Q: The target is phosphomethylpyrimidine kinase: MRKKVLTIAGSDSSGGAGIQADLKTMISNGVYGMSCITVITAQNTTGVTKVLEVSPEILDEQLKCVFEDIFPDAVKIGMVSNSELIEVIVKNLKNILQRIL

The starting binder is a nanobody, numbered sequentially along its chain: QVQLQESGGGLVQAGGSLRLSCAASERTSSILLVGWFRQAPGREREFLAQIFWVIPDAYYAESVKDRTTISRDNAKNTVYLEMNNLNADDTGIYFCAAWTAGVMSFLGEFPYWGQGTQVTVSS

Co-folded model of the target and the binder:
């Protein structure tokens, strides 16, 4: 099995940033890439016109689904300004790090 | 990039206490996790404690959890390690380490490390 990497970040409809850029980088490097979406942007190369933050509940469920099945070797966390979403990410990481430490 | 500076080391009597500081030199809201480690002469680096930045939940190595406290002061960008009832086996170089947003890290590893501060326990 290739190395498995999870990106926890926003979605960029233009493909130039966020999970889209991260997943492209992972494919180019032969890594099995996975994503958990924190925010959805309506975005192109000239800017962002709309933003929809995901709910804490769906972020939590995304994280659980990934870690219960294809446990990542490494994680990248993008910038997240919403404190509720940061708390969800930290809660899940805490539980996971306690299992491997 | 974040830079970490440990302080508070030095000579301590057996049975005494230490209080170490880990200051982040770059002001950044991106710190996720800070850990403390130590390395005794001729031994491998040993995990001691870690604390999350946003939610101050802490985890301790079993060998030291009964006498160790990790805490943080976000206003000062600083994490503290306190350890009581020191003995000669606590002598070593103490390091802090951090994981930040935007950086990939293998689970259980830290991408950024301080230079360390020496703690020497005398009898």
């Amino acid at each position: 099995m290739r190395k498995k990497v999870l990106t926890i970040a926003g979605s960029d409809s233009s493909g130039g940033a966020g999970i889209q850029a991260d997943l492209k980088t992972m494919i180019s490097n032969g890594v099995y890439g996975m994503s958990c979406i924190t925010v959805i942007t309506a975005q192109n190369t000239t800017g962002v016109t709309k933003v929809l933050e995901v709910s804490p509940e769906i972020l939590d469920e995304q994280l659980k689904c990934v870690f219960e099945d294809i446990f990542p070797d490494a994680v990248k966390i993008g910038m997240v300004s919403n404190s509720e979403l940061i708390e969800v990410i930290v809660k899940n990481l805490k539980n996971i790090l306690q299992r491997i430490l | 990039q974040v830079q970490l500076q440990e302080s508070g080391g030095g000579l301590v009597q057996a049975g005494g206490s230490l209080r170490l500081s880990c200051a982040a030199s770059e002001r950044t809201s991106s710190i996720l996790l800070v850990g403390w480690f130590r390395q005794a002469p001729g031994r491998e680096r040993e995990f001691l404690a870690q604390i999350f930045w946003v939610i101050p939940d802490a985890y301790y190595a079993e060998s030291v959890k009964d006498r160790t406290t990790i805490s943080r002061d976000n206003a000062k960008n600083t994490v503290y390690l306190e350890m009581n009832n020191l003995n000669a086996d606590d002598t070593g170089i103490y390091f802090c380490a951090a994981w930040t947003a935007g950086v990939m890290s293998f689970l259980g590893e830290f991408p950024y490390w301080g230079q360390g501060t020496q703690v020497t326990v005398s009898s």

A: All structures and outcomes here are computed predictions, and none has been confirmed by experiment.

Q: How does the binder fare with V103F, M104L and S105R together?

A: In CDR3, V103 grazes target V75 and K76, M104 packs against target V5 and A74, and S105 shares a backbone hydrogen bond with target V75. The mutant ranks lower than the start. F103 stays peripheral and R105 keeps the bond, while L104 trades V5 for V75 and K76. No single swap can be blamed from this result.

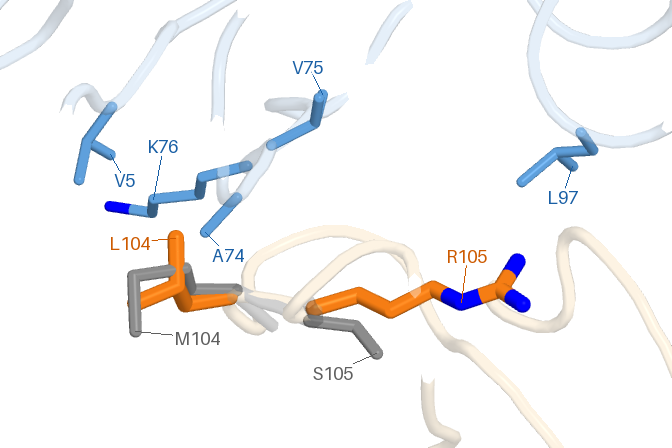
M104L and S105R near target V5, A74, V75 and K76, with old side chains gray, new ones orange and target residues blue. In every panel, a dashed line is a polar contact in that particular model; the discussion ignores those that don't recur across predictions.

Q: What about G108K?

A: This CDR3 glycine lightly touches target L97, I100 and L101. Predicted affinity falls. The lysine rests on I100, but its charge may be unwelcome beside that hydrophobic patch.

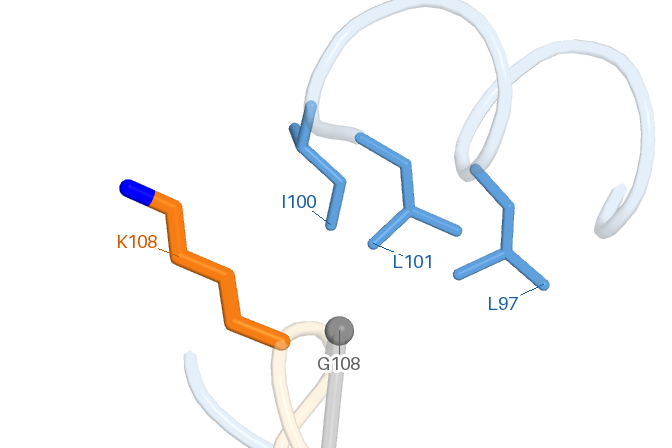
G108K beside target L97, I100 and L101.

Q: And L33F, V54F and V103T?

A: L33 in CDR1 brushes target L97, V54 in CDR2 sits against target I86, and V103 skims target V75 and K76. The combination is predicted to bind far worse. F33 packs against L97, F54 keeps I86 and T103 remains marginal. Contacts with target M79 and L101 disappear elsewhere, so the added bulk may disturb the fit.

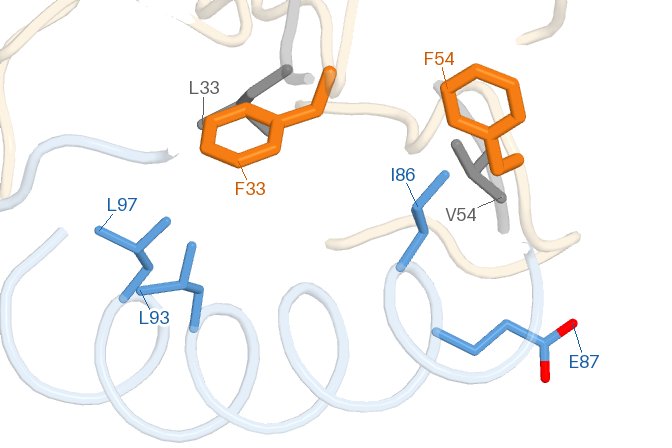
V54F and L33F with target I86, E87, L93 and L97.

Q: What does V103F do alone?

A: The valine only grazes target V75 and K76. The calculation disfavors the swap. The ring makes little contact, while binder W99 loses target I77, suggesting an indirect effect on the loop.

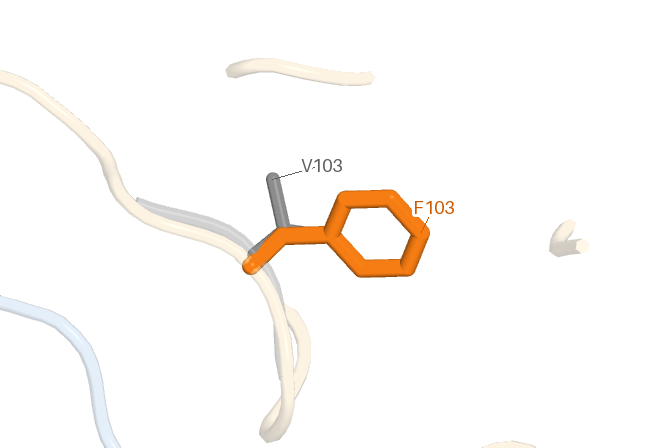
V103F, with no target residue near enough to draw.

Q: How about F52L?

A: F52 in CDR2 lies against V90, L93 and K94 on a target helix. Predicted affinity is about unchanged, and the start remains the running best. Leucine keeps V90 and K94 and exchanges L93 for K91. Binder L33 picks up target L93 and L97, which may offset the losses.

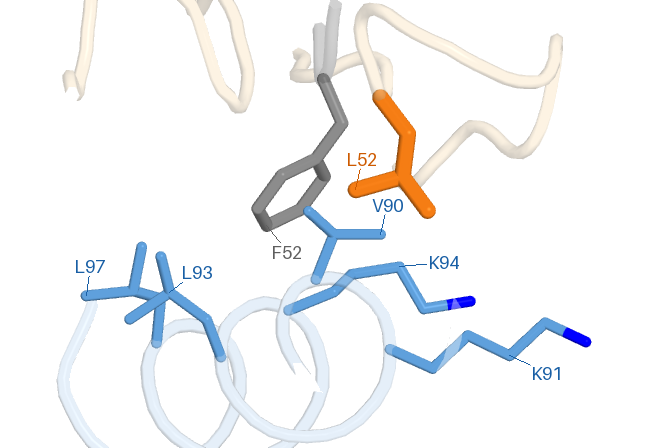
F52L with target V90, K91, L93, K94 and L97.

Q: What happens with V103S?

A: Again the valine starts in faint contact with target V75 and K76. This mutant ranks lower. Serine also skims the target, and the contacts do not explain the drop.

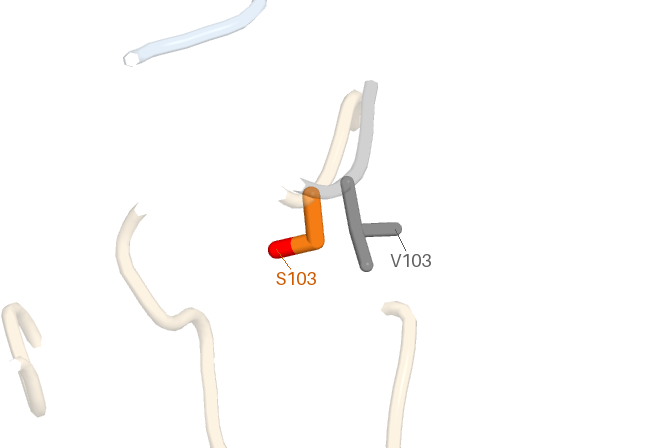
V103S, with no target residue within drawing range.

Q: What of F52H, F106M and L107I?

A: F52 covers target V90, L93 and K94. In CDR3, F106 meets target D73 and A74, while L107 packs against target F71, V75 and L97 and bonds to the D73 backbone. Predicted affinity falls sharply. H52 keeps only V90 and M106 only D73, while I107 holds the bond but repacks, losing L97. Reduced aromatic packing may contribute, though the effects cannot be separated.

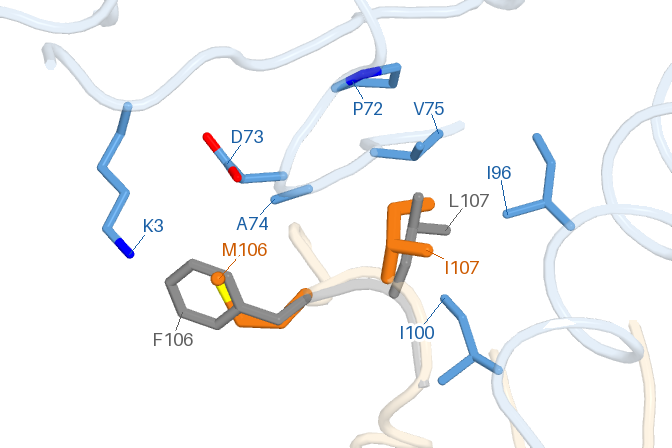
L107I and F106M with target D73, A74, V75, I96 and I100.

Q: And L107R?

A: The leucine sits among target F71, V75 and L97, with a backbone bond to target D73. The mutant is predicted to bind far worse. No reliable pose emerges, so its contacts are unknown, but a charge in that hydrophobic site would probably be costly.

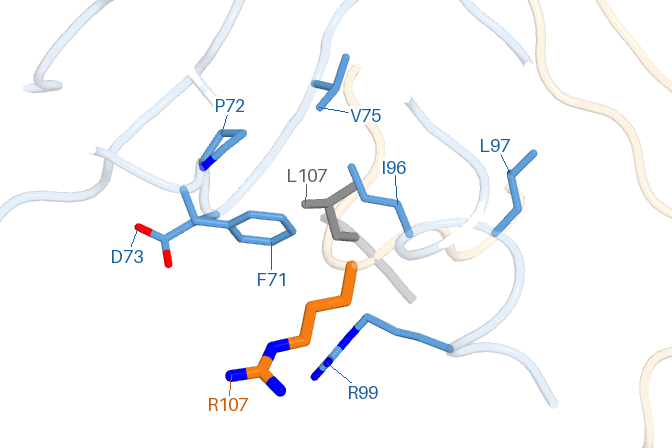
L107R with target F71, D73, V75 and L97.

Q: How do F52V, G102L and S105Y fare?

A: F52 contacts target V90, L93 and K94, while G102 and S105 in CDR3 form backbone hydrogen bonds with target I77 and V75, respectively. The calculation strongly disfavors the set and cannot place the binder with confidence. Lost helix packing or crowding of the paired backbones could be responsible.

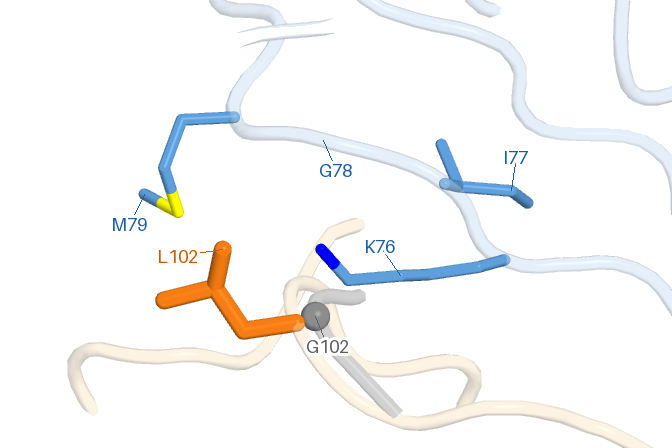
G102L beside target K76, I77, G78 and M79.

Q: What does D57N do?

A: D57 in CDR2 packs against target K94 and forms a salt bridge with it. Predicted affinity falls. Asparagine merely brushes target V90. Since it is similar in size but neutral, the lost charge pairing is the likely cause.

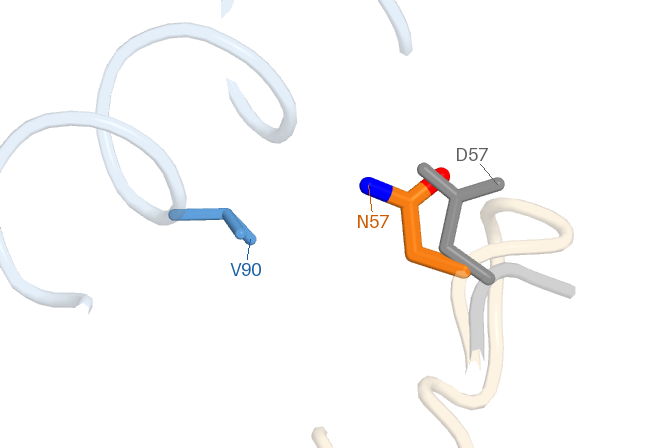
D57N near target V90, with the old binder overlaid on the new pose.

Q: And S30L?

A: S30 in CDR1 rests on target M79. The mutant ranks about level with the running best and is not kept. Leucine also meets M79, apparently gaining little from its size, while binder W99 exchanges target V75 and I77 for L97.

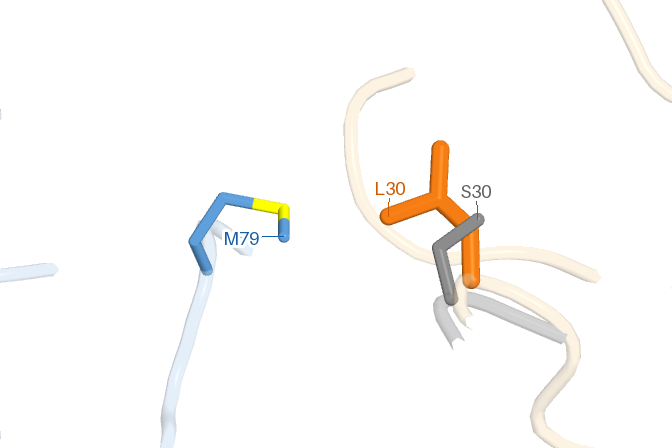
S30L beside target M79.

Q: What about I55Q, Y59W and G102K?

A: In CDR2, I55 touches target E87 and V90, and Y59 touches target Q98 and L101. G102 bonds to the backbone of target I77. The mutant ranks far lower, with a pose too uncertain to read. Replacing the glycine may strain the loop, but either other swap could matter too.

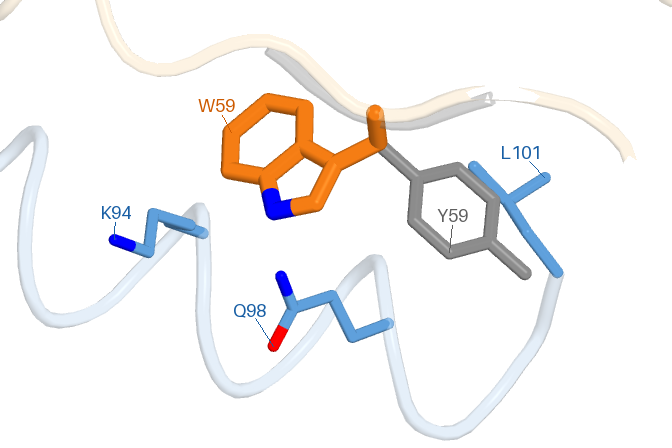
Y59W with target K94, Q98 and L101, the mutant overlaid on the earlier pose.

Q: How do S30G, I55V and M104D turn out?

A: S30 contacts target M79, I55 target E87 and V90, and M104 target V5 and A74. This set is predicted to bind far worse. G30 and V55 make only faint contacts, and D104 forms a salt bridge with target K76 but approaches the like charge of target D22. The pose shifts, and binder S105 loses its bond to target V75. Repulsion and lost contacts may outweigh the new bridge.

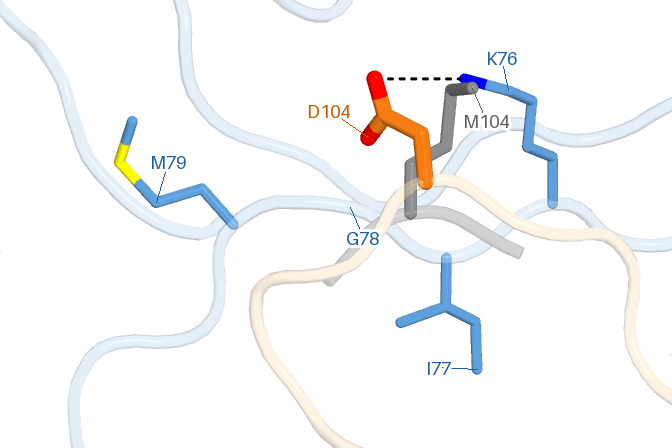
M104D with target K76, I77, G78 and M79, the old binder overlaid on the new pose.

Q: What happens with I55F?

A: The isoleucine lies against target E87 and V90. The swap is disfavored by the calculation. Phenylalanine keeps both partners, but binder D57 stops packing against target K94, and binder W99 loses target V75. The ring may be too bulky here.

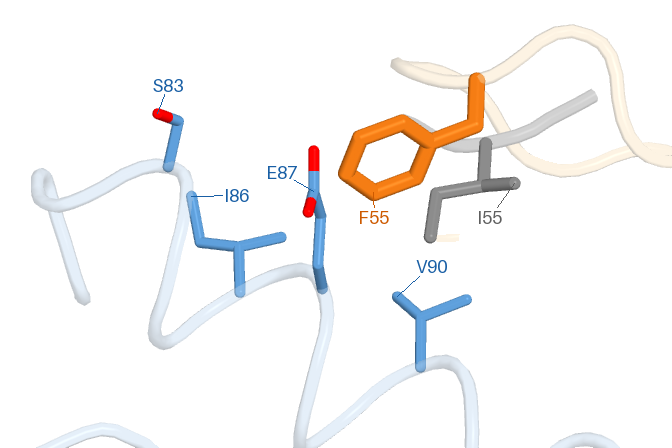
I55F with target S83, I86, E87 and V90.

Q: And Y59Q?

A: The tyrosine rests on target Q98 and L101. Predicted affinity rises, and this mutant becomes the running best. Glutamine keeps L101, packs against target K94 and hydrogen-bonds to its backbone. The flexible amide seems to reach a polar partner that the ring does not.

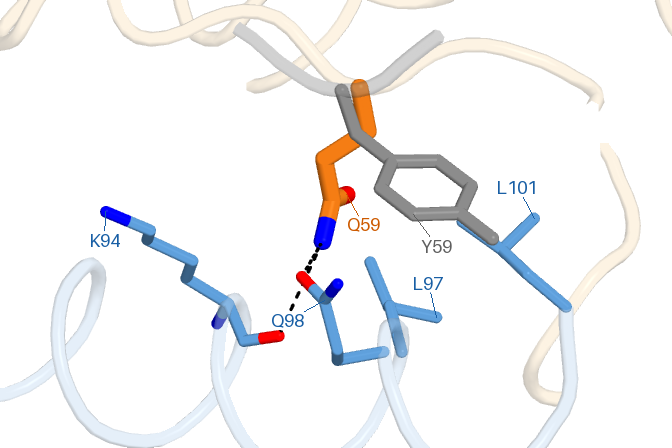
Y59Q with target K94, L97, Q98 and L101.

Q: With Y59Q in place, what does L32I do?

A: L32 in CDR1 packs against target I77. The mutant ranks higher, so the swap joins the running best. Isoleucine has the same partner. Its branching may fit more snugly, but the contacts show no clear reason.

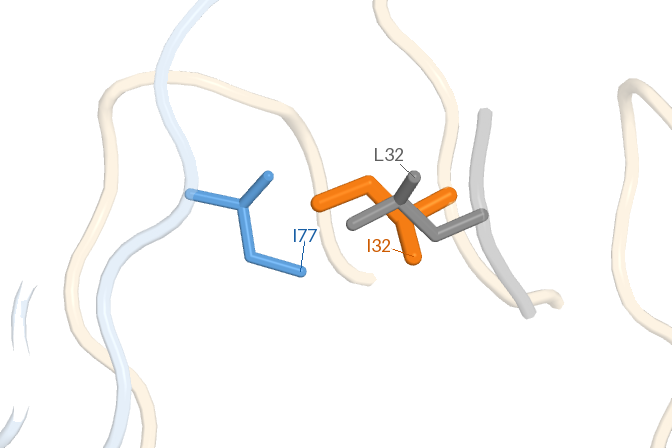
L32I beside target I77.

Q: How about adding V54A, M104T and S105A?

A: V54 meets target I86, M104 meets target V5 and A74, and S105 bonds to the backbone of target V75. The mutant is predicted to bind better, and all three swaps carry forward. A54 and T104 only graze the target, while A105 keeps the bond, which needs no hydroxyl. Smaller side chains may let the loops settle, though no one swap can take the credit.

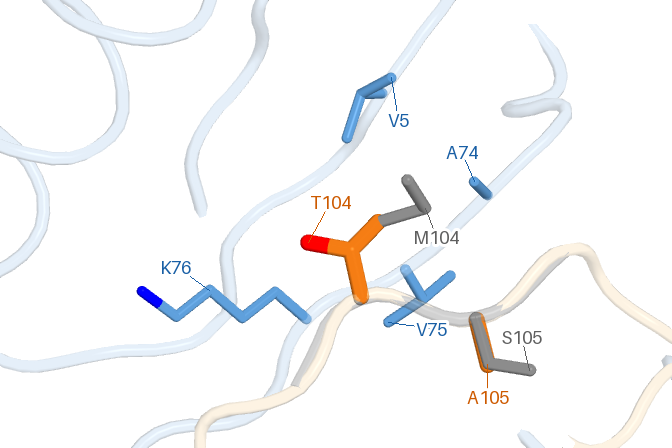
M104T and S105A with target V5, A74, V75 and K76.

Q: What of S30R, G102P and F106L?

A: S30 touches target M79, G102 bonds to the backbone of target I77, and F106 lies on target D73 and A74. The mutant ranks far below the running best. R30 reaches target S81 and I86, bonding to the S81 backbone, while L106 hardly contacts D73 and A74. P102 packs against target G78 and M79 but loses the I77 bond, and binder Q59 loses its bond to target K94. Proline's rigidity and missing amide hydrogen plausibly contribute.

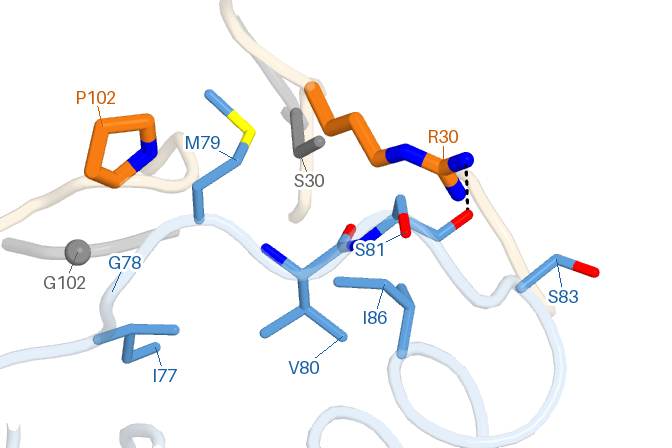
G102P and S30R with target I77, G78, M79, S81 and I86, the old binder overlaid on the new pose.

Q: Which design is best overall?

A: The one carrying L32I, V54A, Y59Q, M104T and S105A is predicted to bind far better than the start, with a confidently modelled interface.

Its sequence is: QVQLQESGGGLVQAGGSLRLSCAASERTSSIILVGWFRQAPGREREFLAQIFWAIPDAQYAESVKDRTTISRDNAKNTVYLEMNNLNADDTGIYFCAAWTAGVTAFLGEFPYWGQGTQVTVSS

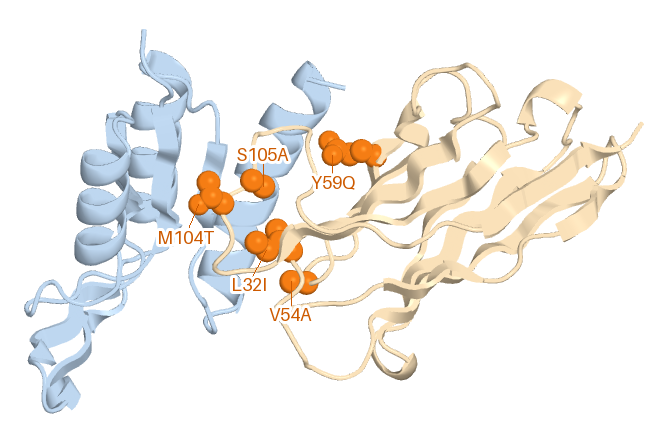
The whole final complex, with the target pale blue, the binder pale orange and side chains that differ from the start as orange spheres.

Q: What does this target want from a binder?

A: The predictions favor a CDR3 whose backbone bonds to target I77, V75 and D73 through binder positions 102, 105 and 107. They favor hydrophobic packing around those bonds, with binder I32 on target I77, W99 on target V75, I77 and L93, F106 on target D73 and A74, and L107 among target F71, V75, L97 and I100.

Along the target helix, they favor hydrophobic binder residues at 52 (phenylalanine or leucine) and 55 (isoleucine over phenylalanine), with aspartate at 57 and glutamine at 59 both engaging target K94. Small residues at binder 54, 104 and 105 are favored as a group.

They disfavor positive charge at binder 107 or 108, neutralizing D57, and phenylalanine or serine in place of V103. Glycine looks safest at 102, although every replacement there comes with other swaps.